# A helical minibinder against a FAS1 domain-containing protein from Pigmentiphaga

The binder covers a surface where the target's helices and loops meet its strands, presenting a mixture of nonpolar side chains, exposed backbone and acidic groups. The binder is a pair of helices, 67 residues in all.

Target sequence: MRITHIPGVAAMVLALGLMSSMPAMSRNIVDTAATAGMFSSWLNAVREAGMEQALKSQGPYTVFAPSDEAFAKLPAAQRDALKDKETLVRVVKLHMAAGKILLKDAKEGTRIETEAGKTLTVHRKDRSLRLNEAEVLEPDVEVDNGVINVLDMVLFP

Starting design: QSAEAEEQYLQMLFQQLRQMQEELKRLAKETSDPKERRRIEKMQMRIFKILIRIYRRYEELAREAAQ

Folding the sequences together gives this model.
């Protein structure tokens, strides 16, 4: 097994002989994204939009979470628009869909209805997976209350 | 049993990678160079994917043990 080629693996198993189980942890959308450390801007937007509790304890939801580098690419006009609360809420909802939706099962041209009332279109070309213009960097990260998909850009209405 | 050893190994690896995640999060805040931030995010993504696989495997082992 390739895992056994990581240096110190056998020593780590022996050292953990006193620990019989992983600590209990909540694996909701918000906490999972927070531990990754690359979704700070998106999580701030979620909180400011008032959607944090919903993504933490309700659902199931499918989210399309832009990375911090995706937020860094926003043009100044779009960054300024997010200072308006109504615009922020619409943008956050554009990155949310009800239910568990697995992109691995979605065909070219599939339309995903978002909480913003607009759809995102799945594109599959040359093994690339996109939602509208955004590339999916990591699809189908399943958590207790839904699914996280990582995007390389912020979707804007 | 071999399942118990794998479970303990996965728990240790999970904790080590979580520590690396916290260090990368700190470095990302301290780094202003866009090229370095992109490099850090690629490393963050890599660790994120590994941690999700470890957690899924851990849950599988727990379900198998319950049967």
């Amino acid at each position: 097994m390739r895992i056994t080629h990581i240096p110190g693996v056998a020593a780590m198993v022996l050292a953990l002989g006193l620990m019989s189980s992983m600590p209990a942890m909540s694996r909701n959308i918000v906490d999972t994204a927070a531990t990754a450390g690359m979704f700070s801007s998106w999580l701030n937007a979620v909180r400011e939009a008032g959607m944090e509790q919903a993504l933490k304890s309700q659902g199931p939801y499918t989210v399309f979470a832009p990375s911090d580098e995706a937020f860094a690419k926003l043009p100044a006009a779009q960054r300024d628009a997010l200072k308006d609360k109504e615009t922020l809420v619409r943008v956050v909802k554009l990155h949310m869909a009800a239910g568990k939706i697995l992109l691995k099962d979605a065909k070219e041209g599939t339309r995903i209805e978002t909480e913003a009332g607009k759809t995102l279109t799945v594109h599959r070309k040359d093994r690339s997976l996109r939602l509208n213009e955004a590339e999916v960097l990591e699809p189908d990260v399943e958590v207790d209350n839904g699914v996280i998909n990582v995007l390389d850009m912020v979707l804007f209405p | 049993q071999s399942a118990e050893a794998e479970e303990q190994y996965l728990q240790m690896l999970f904790q080590q990678l979580r520590q690396m995640q916290e260090e990368l999060k700190r470095l990302a805040k301290e780094t202003s160079d866009p090229k370095e931030r992109r490099r850090i995010e690629k490393m963050q993504m890599r660790i994120f994917k590994i941690l999700i696989r470890i957690y899924r495997r851990y849950e599988e082992l727990a379900r198998e043990a319950a049967q």

All structures and binding effects described here are computed predictions rather than measurements. Each step applies several swaps to the best design so far, and residues belong to the binder unless marked as the target's.

## The ends of the interface and the middle of helix 2

The first step is Q11Y/M12I/R38Y. In helix 1, Q11 touches target M22 and hydrogen-bonds to the target S21 backbone, while M12 has no steady partner; in helix 2, R38 rests on target E69. Predicted binding after these swaps is weaker. The binder shifts, and Y11 reaches target M22 and P23 but lacks the hydrogen bond. Neither I12 nor Y38 holds a contact, so lost polar pairing may be responsible.

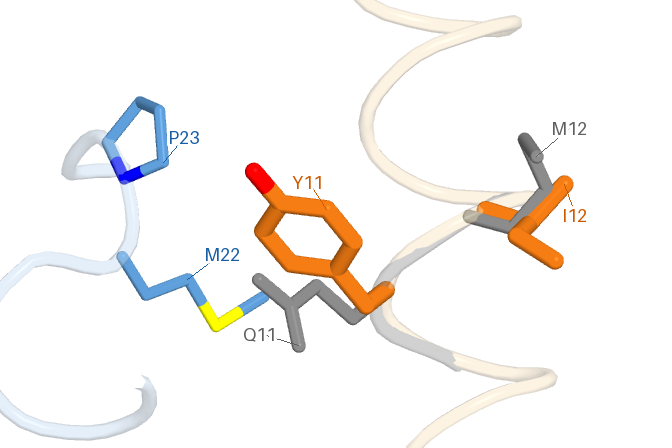
Q11Y and M12I near target M22 and P23, with old side chains gray, new ones orange and target residues blue. Only one of the repeated predictions is pictured each time, with dashes for its possible hydrogen bonds; the text goes by what most predictions agree on, which may be fewer bonds.

Q44E/M45K alters the middle of helix 2. Q44 touches target M38 and bonds to the target G37 backbone, and M45 lies against target M38, L137 and V150. Against the starting design, the prediction is far weaker, with no reliable placement of the binder. Burying charges against this largely nonpolar patch is probably costly.

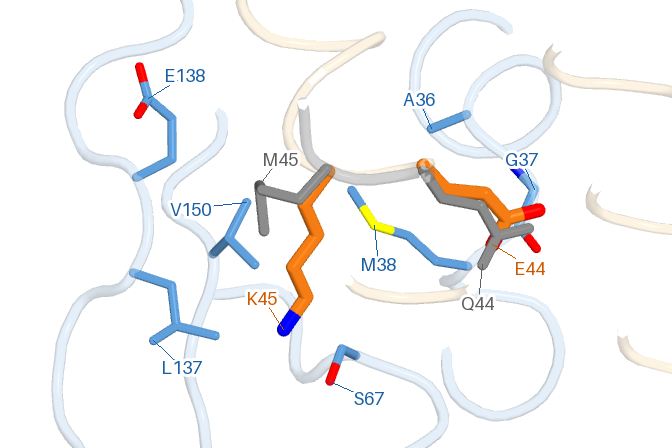
Q44E and M45K, overlaid on the earlier pose, near target G37, M38, L137 and V150.

## The loop around target S67

In A5M/Q15Y/E41N, A5 is free and Q15 grazes target P23. E41 lies against target M38 and E69, hydrogen-bonding to target S67 and the backbone of target D68 and E69. In short, the computed result is much worse. M5 and Y15 find no partner, and N41 only brushes target E69. Asparagine seems too short to reach the loop.

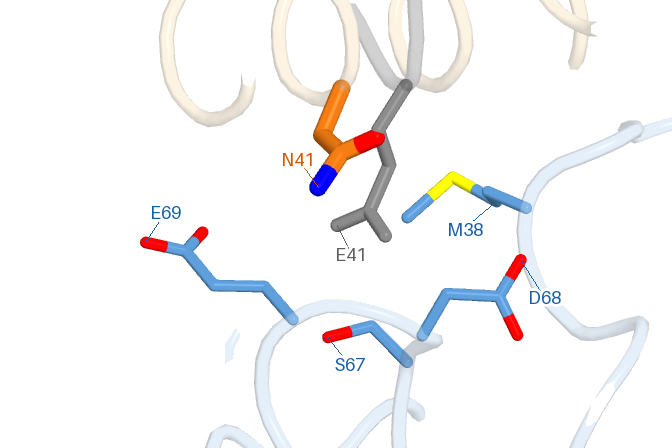
E41N beside target M38, S67, D68 and E69.

R38I/E41D/Y55M replaces the same glutamate, along with R38 on target E69 and Y55 on target M25. Predicted binding drops steeply. No dependable pose emerges. Aspartate keeps the charge but not the reach, although the other swaps could contribute.

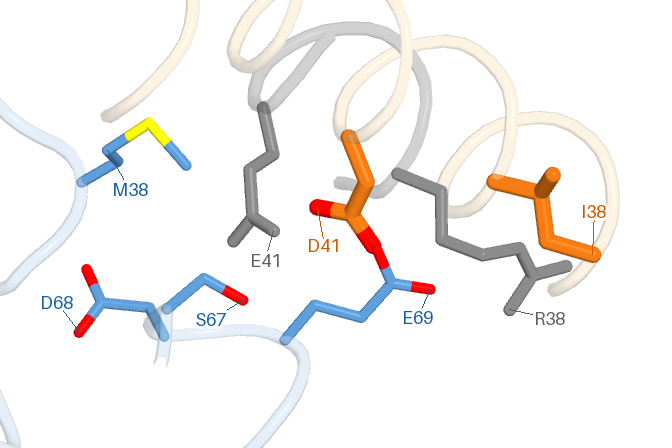
R38I and E41D near target M38, S67, D68 and E69.

Y9E/E41Q pairs a noncontacting position with the loop-binding E41. Binding is expected to be weaker. E9 remains free, and Q41 keeps the packing and the bond to target S67 but loses the backbone bonds. A carboxylate may accept these better than an amide, despite the like charge of target E69.

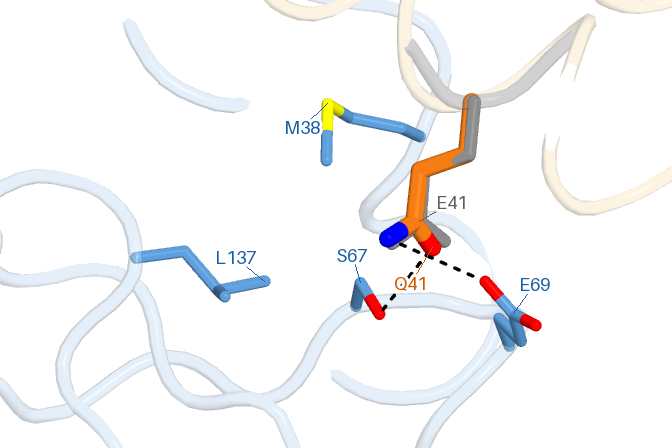
E41Q among target M38, S67, E69 and L137.

Y9F/Q21I/E41Q varies the same two positions and adds Q21, which touches target T35 from helix 1. Relative to the starting design, predicted binding is far weaker. F9 is free, I21 moves onto target A36 and G37, and Q41 retains only its bond to target S67. Weakened loop contacts are again a plausible cause.

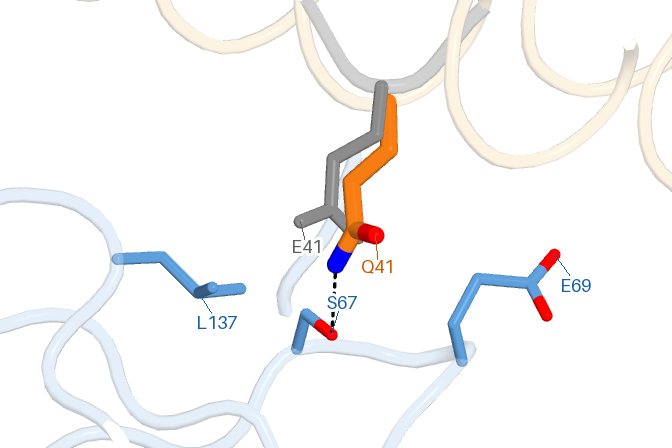
E41Q with target S67, E69 and L137.

## Around target T35 to M38

M12W/R38Y/Q44F replaces the free M12, R38 on target E69, and Q44 beside target G37 and M38. In a word, the prediction is worse. W12 stays free, while Y38 bonds to target E135 and touches target L137. F44 keeps target M38 but cannot make the backbone bond, and helix 1 loses contact with target G37. These losses may outweigh the gains.

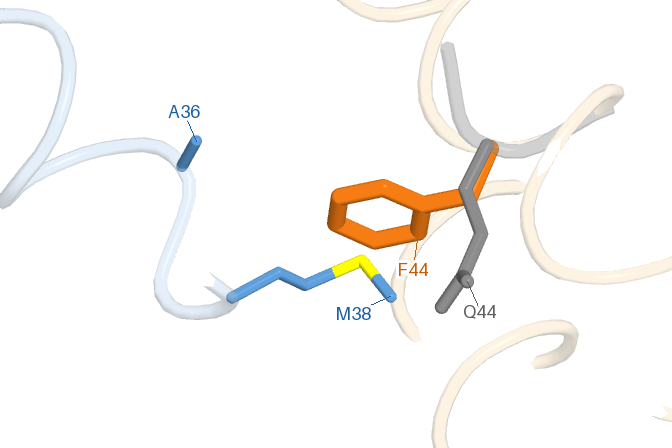
Q44F beside target A36 and M38.

F14Y/K25Q changes helix 1, where F14 covers target M22 and M25 and K25 touches target G37. Predicted binding rises, and both swaps are carried forward. Y14 keeps only target M25, and Q25 stays on target G37. As the binder shifts, Q21 gains a bond to the target A36 backbone and Y55 one to target D144. The reseating may explain the gain, though other bonds are lost and neither swap is tested alone.

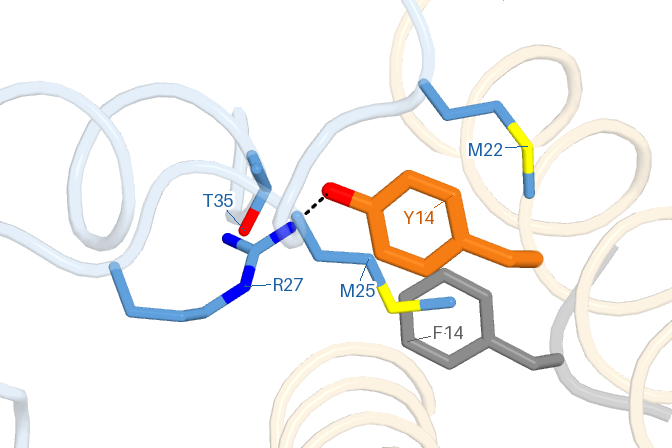
F14Y near target M22, M25, R27 and T35.

Q21W/Q25Y/Q44S replaces three glutamines: Q21 bonds to the backbone of target T35 and A36, Q25 touches target G37, and Q44 meets target G37 and M38. Binding after these swaps is modelled as much weaker. Y25 gains a bond to the target G37 backbone, but W21 and S44 lose their hydrogen bonds, and E41 loses its bond to target S67. The large rings may displace the binder.

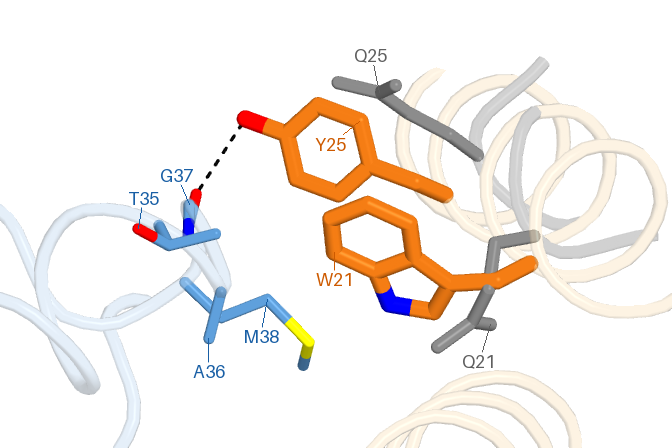
Q21W and Q25Y along target T35, A36, G37 and M38.

## The nonpolar patch and its margins

In Q25M/F48V/I52Y, Q25 touches target G37, F48 sits among target T32, A36, F39 and V141, and I52 rests on target V141. Compared with the best design so far, the prediction is far weaker. M25 hardly reaches its partner, and V48 keeps only target A36. Y52 extends along target E142 to D144, forming hydrogen bonds that apparently cannot compensate for the lost packing.

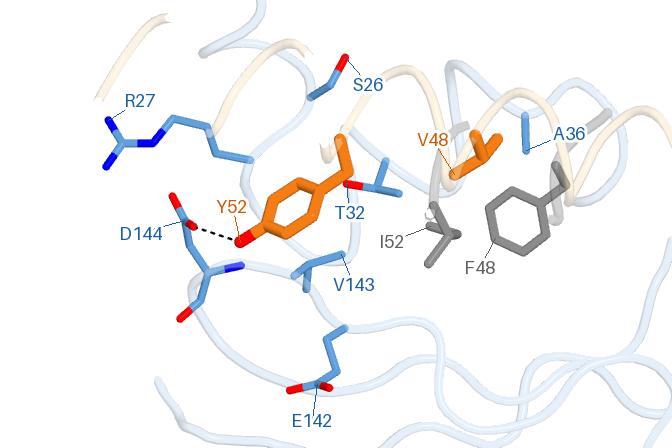
F48V and I52Y near target T32, A36, E142, V143 and D144.

Q11A/A28L replaces Q11, which now just skims target M22, and the noncontacting A28. The computed outcome is, put briefly, much worse. A11 rests on target M22 and L28 grazes target E69, while E41 loses its bond to the target E69 backbone. The leucine may disturb that region, but the contacts do not explain so large a loss.

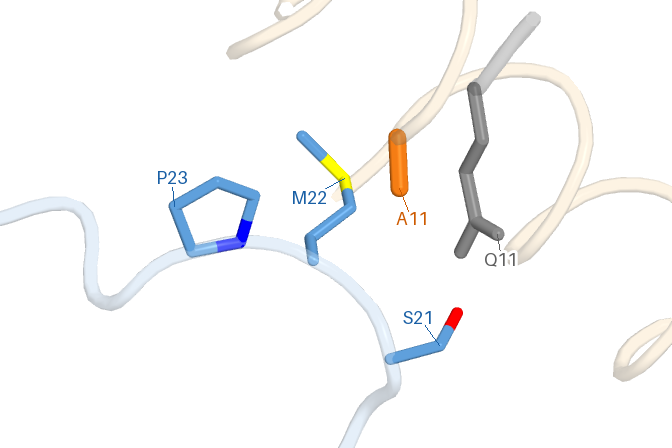
Q11A beside target S21, M22 and P23.

L10M/E41G/F48M changes the free L10, E41 at the target S67 loop, and F48 in the nonpolar patch. Predicted binding falls sharply. M10 is free, G41 loses the loop bonds, and M48 keeps its neighbours except target F39. Glycine may also destabilize the helix, so the methionine's share is uncertain.

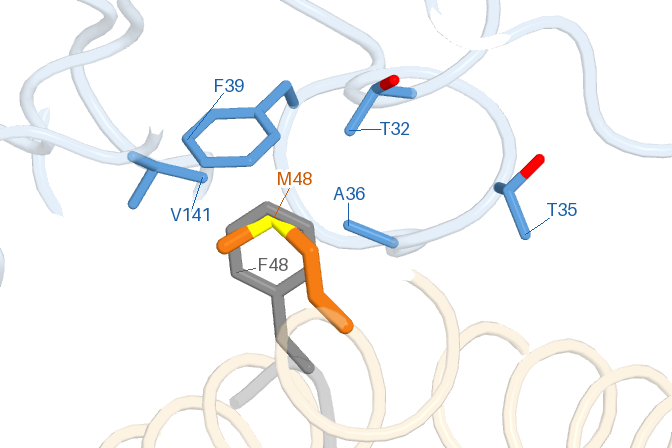
F48M among target T32, A36, F39 and V141.

In Q11A/M45A/E59N, Q11 skims target M22, M45 touches target M38, E138 and V150, and E59 lies near the like-charged target D144. Binding is predicted to be stronger, and all three swaps are kept. A11 makes only light contacts, A45 retains target E138 and V150, and N59 is free. F48 now also reaches target A33, I148 and V150. Alanine at 45 may let the ring settle deeper, and N59 probably relieves repulsion, but no swap is isolated.

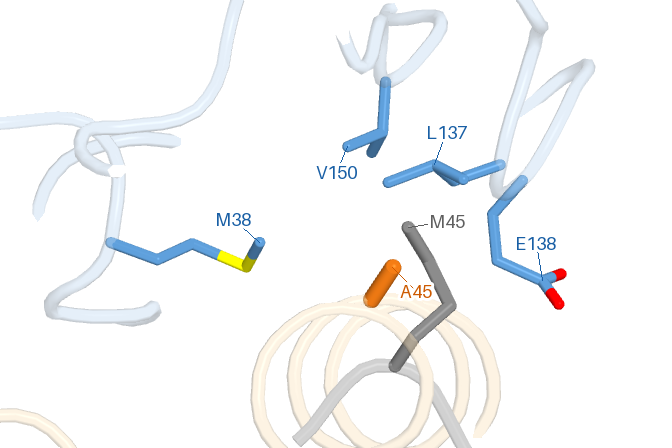
M45A beside target M38, L137, E138 and V150.

Q44R/F48Q replaces Q44 on target M38 and the closely surrounded F48. Against the new best design, modelled binding is far weaker. The binder cannot be placed with confidence, plausibly because a polar amide is a poor substitute for a buried ring.

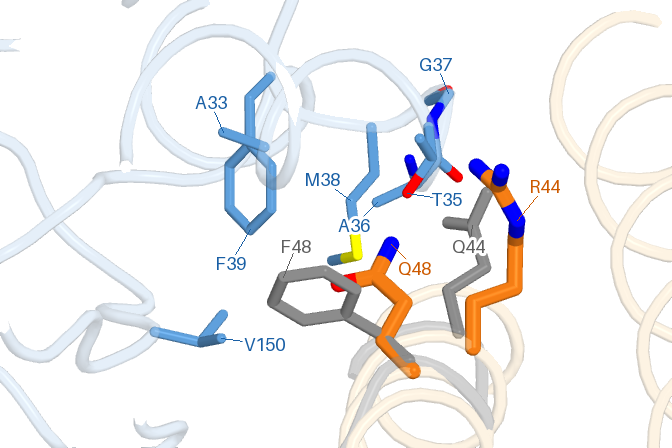
Q44R and F48Q, overlaid on the earlier pose, near target A36, M38, F39 and V150.

## The start of helix 1 and the length of helix 2

E4V/Q15L changes the free E4 and Q15, now bonded to the target S21 backbone. In a word, the prediction is neutral, and the swaps are not kept. V4 remains free, and L15 trades the bond for a slight touch on target A15. This peripheral bond appears dispensable.

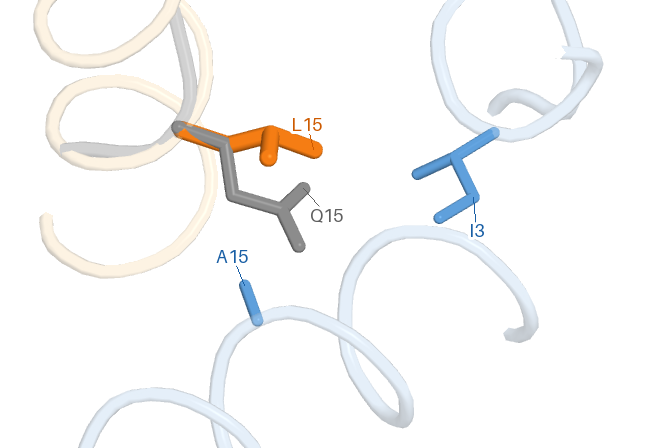
Q15L near target I3 and A15.

In R38G/F48L/Y58M, R38 now forms salt bridges with target E135 and D152, F48 fills the nonpolar patch, and Y58 covers target M19 and M22. Expected binding drops greatly. G38 loses all contact, L48 keeps only target A36 and V141, and M58 scarcely reaches the methionines. Each smaller residue gives up contacts, so the cost is probably shared.

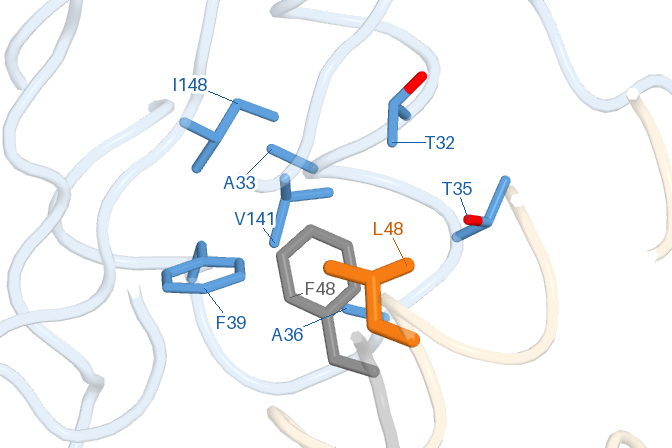
F48L among target T32, A36, F39, V141 and I148.

E4R/R37T/A45T changes the free E4, R37 in its salt bridge with target E69, and A45 against target E138 and V150. Predicted binding afterwards is much weaker, and no pose is trustworthy. T37 cannot form the salt bridge, and branched threonines may suit the helix poorly.

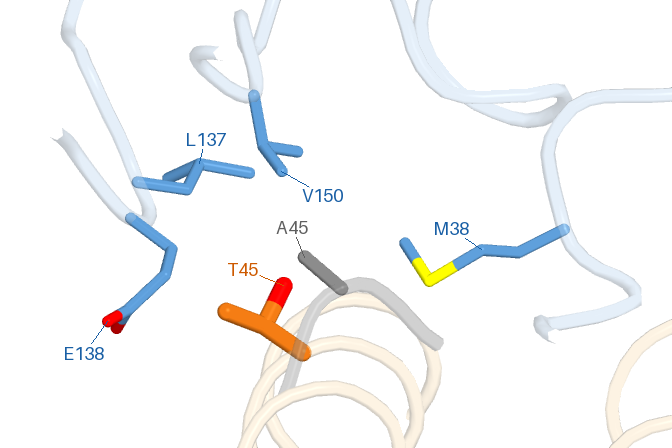
A45T near target M38, L137, E138 and V150.

F48Q/Y55L replaces the buried F48 and Y55, which rests on target M25. Beside the best design so far, the prediction is far weaker. Again the placement is unreliable. Both variants containing Q48 behave this way, which implicates the missing ring without isolating it.

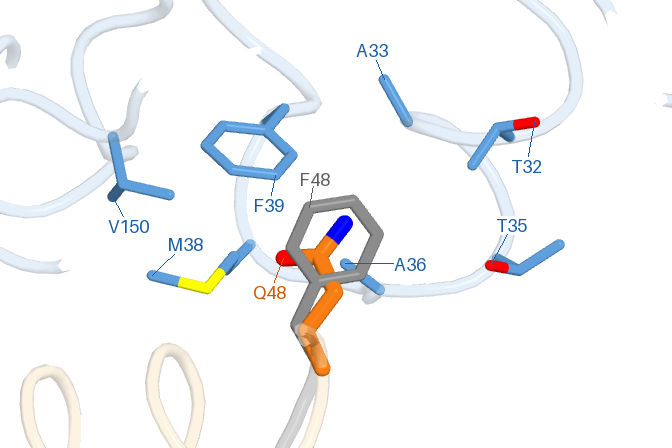
F48Q, overlaid on the earlier pose, near target T32, A36, F39 and V150.

## What the target wants from a binder

The best design overall carries Q11A/F14Y/K25Q/M45A/E59N. Its modelled interface is confident, and it is predicted to bind far better than the starting design.

Final design: QSAEAEEQYLAMLYQQLRQMQEELQRLAKETSDPKERRRIEKMQARIFKILIRIYRRYNELAREAAQ

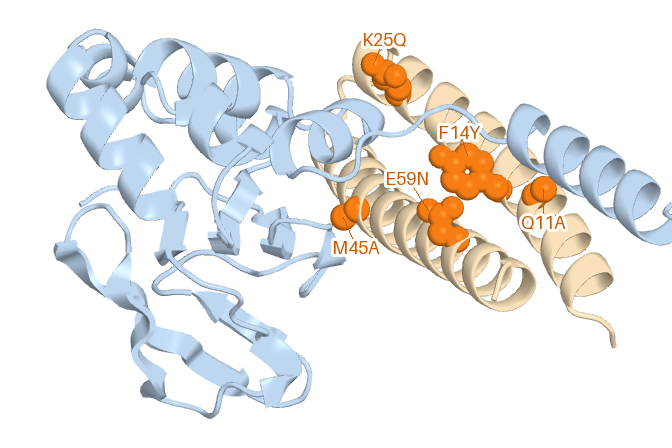
The final complex, with the target pale blue, the binder pale orange and side chains that differ from the start as orange spheres.

Because swaps always come in groups, preferences at single positions remain inferences. The predictions favor phenylalanine at 48, seated among target A36, F39, V141, I148 and V150, flanked by a small alanine at 45 and isoleucine at 52. They favor glutamate at 41 for the target S67 loop, and arginines at 37 and 38 facing target E69, E135 and D152.

Glutamines at 21, 25 and 44 suit the target's A36 to M38 stretch, and tyrosines at 14, 55 and 58 cover target M19, M22 and M25. A neutral residue at 59 avoids the charge of target D144, while positions 4 and 15 appear tolerant. The predictions argue against smaller or polar residues at 48, shortening or neutralizing E41, charges at 44 and 45, and bulky rings at 21 and 25.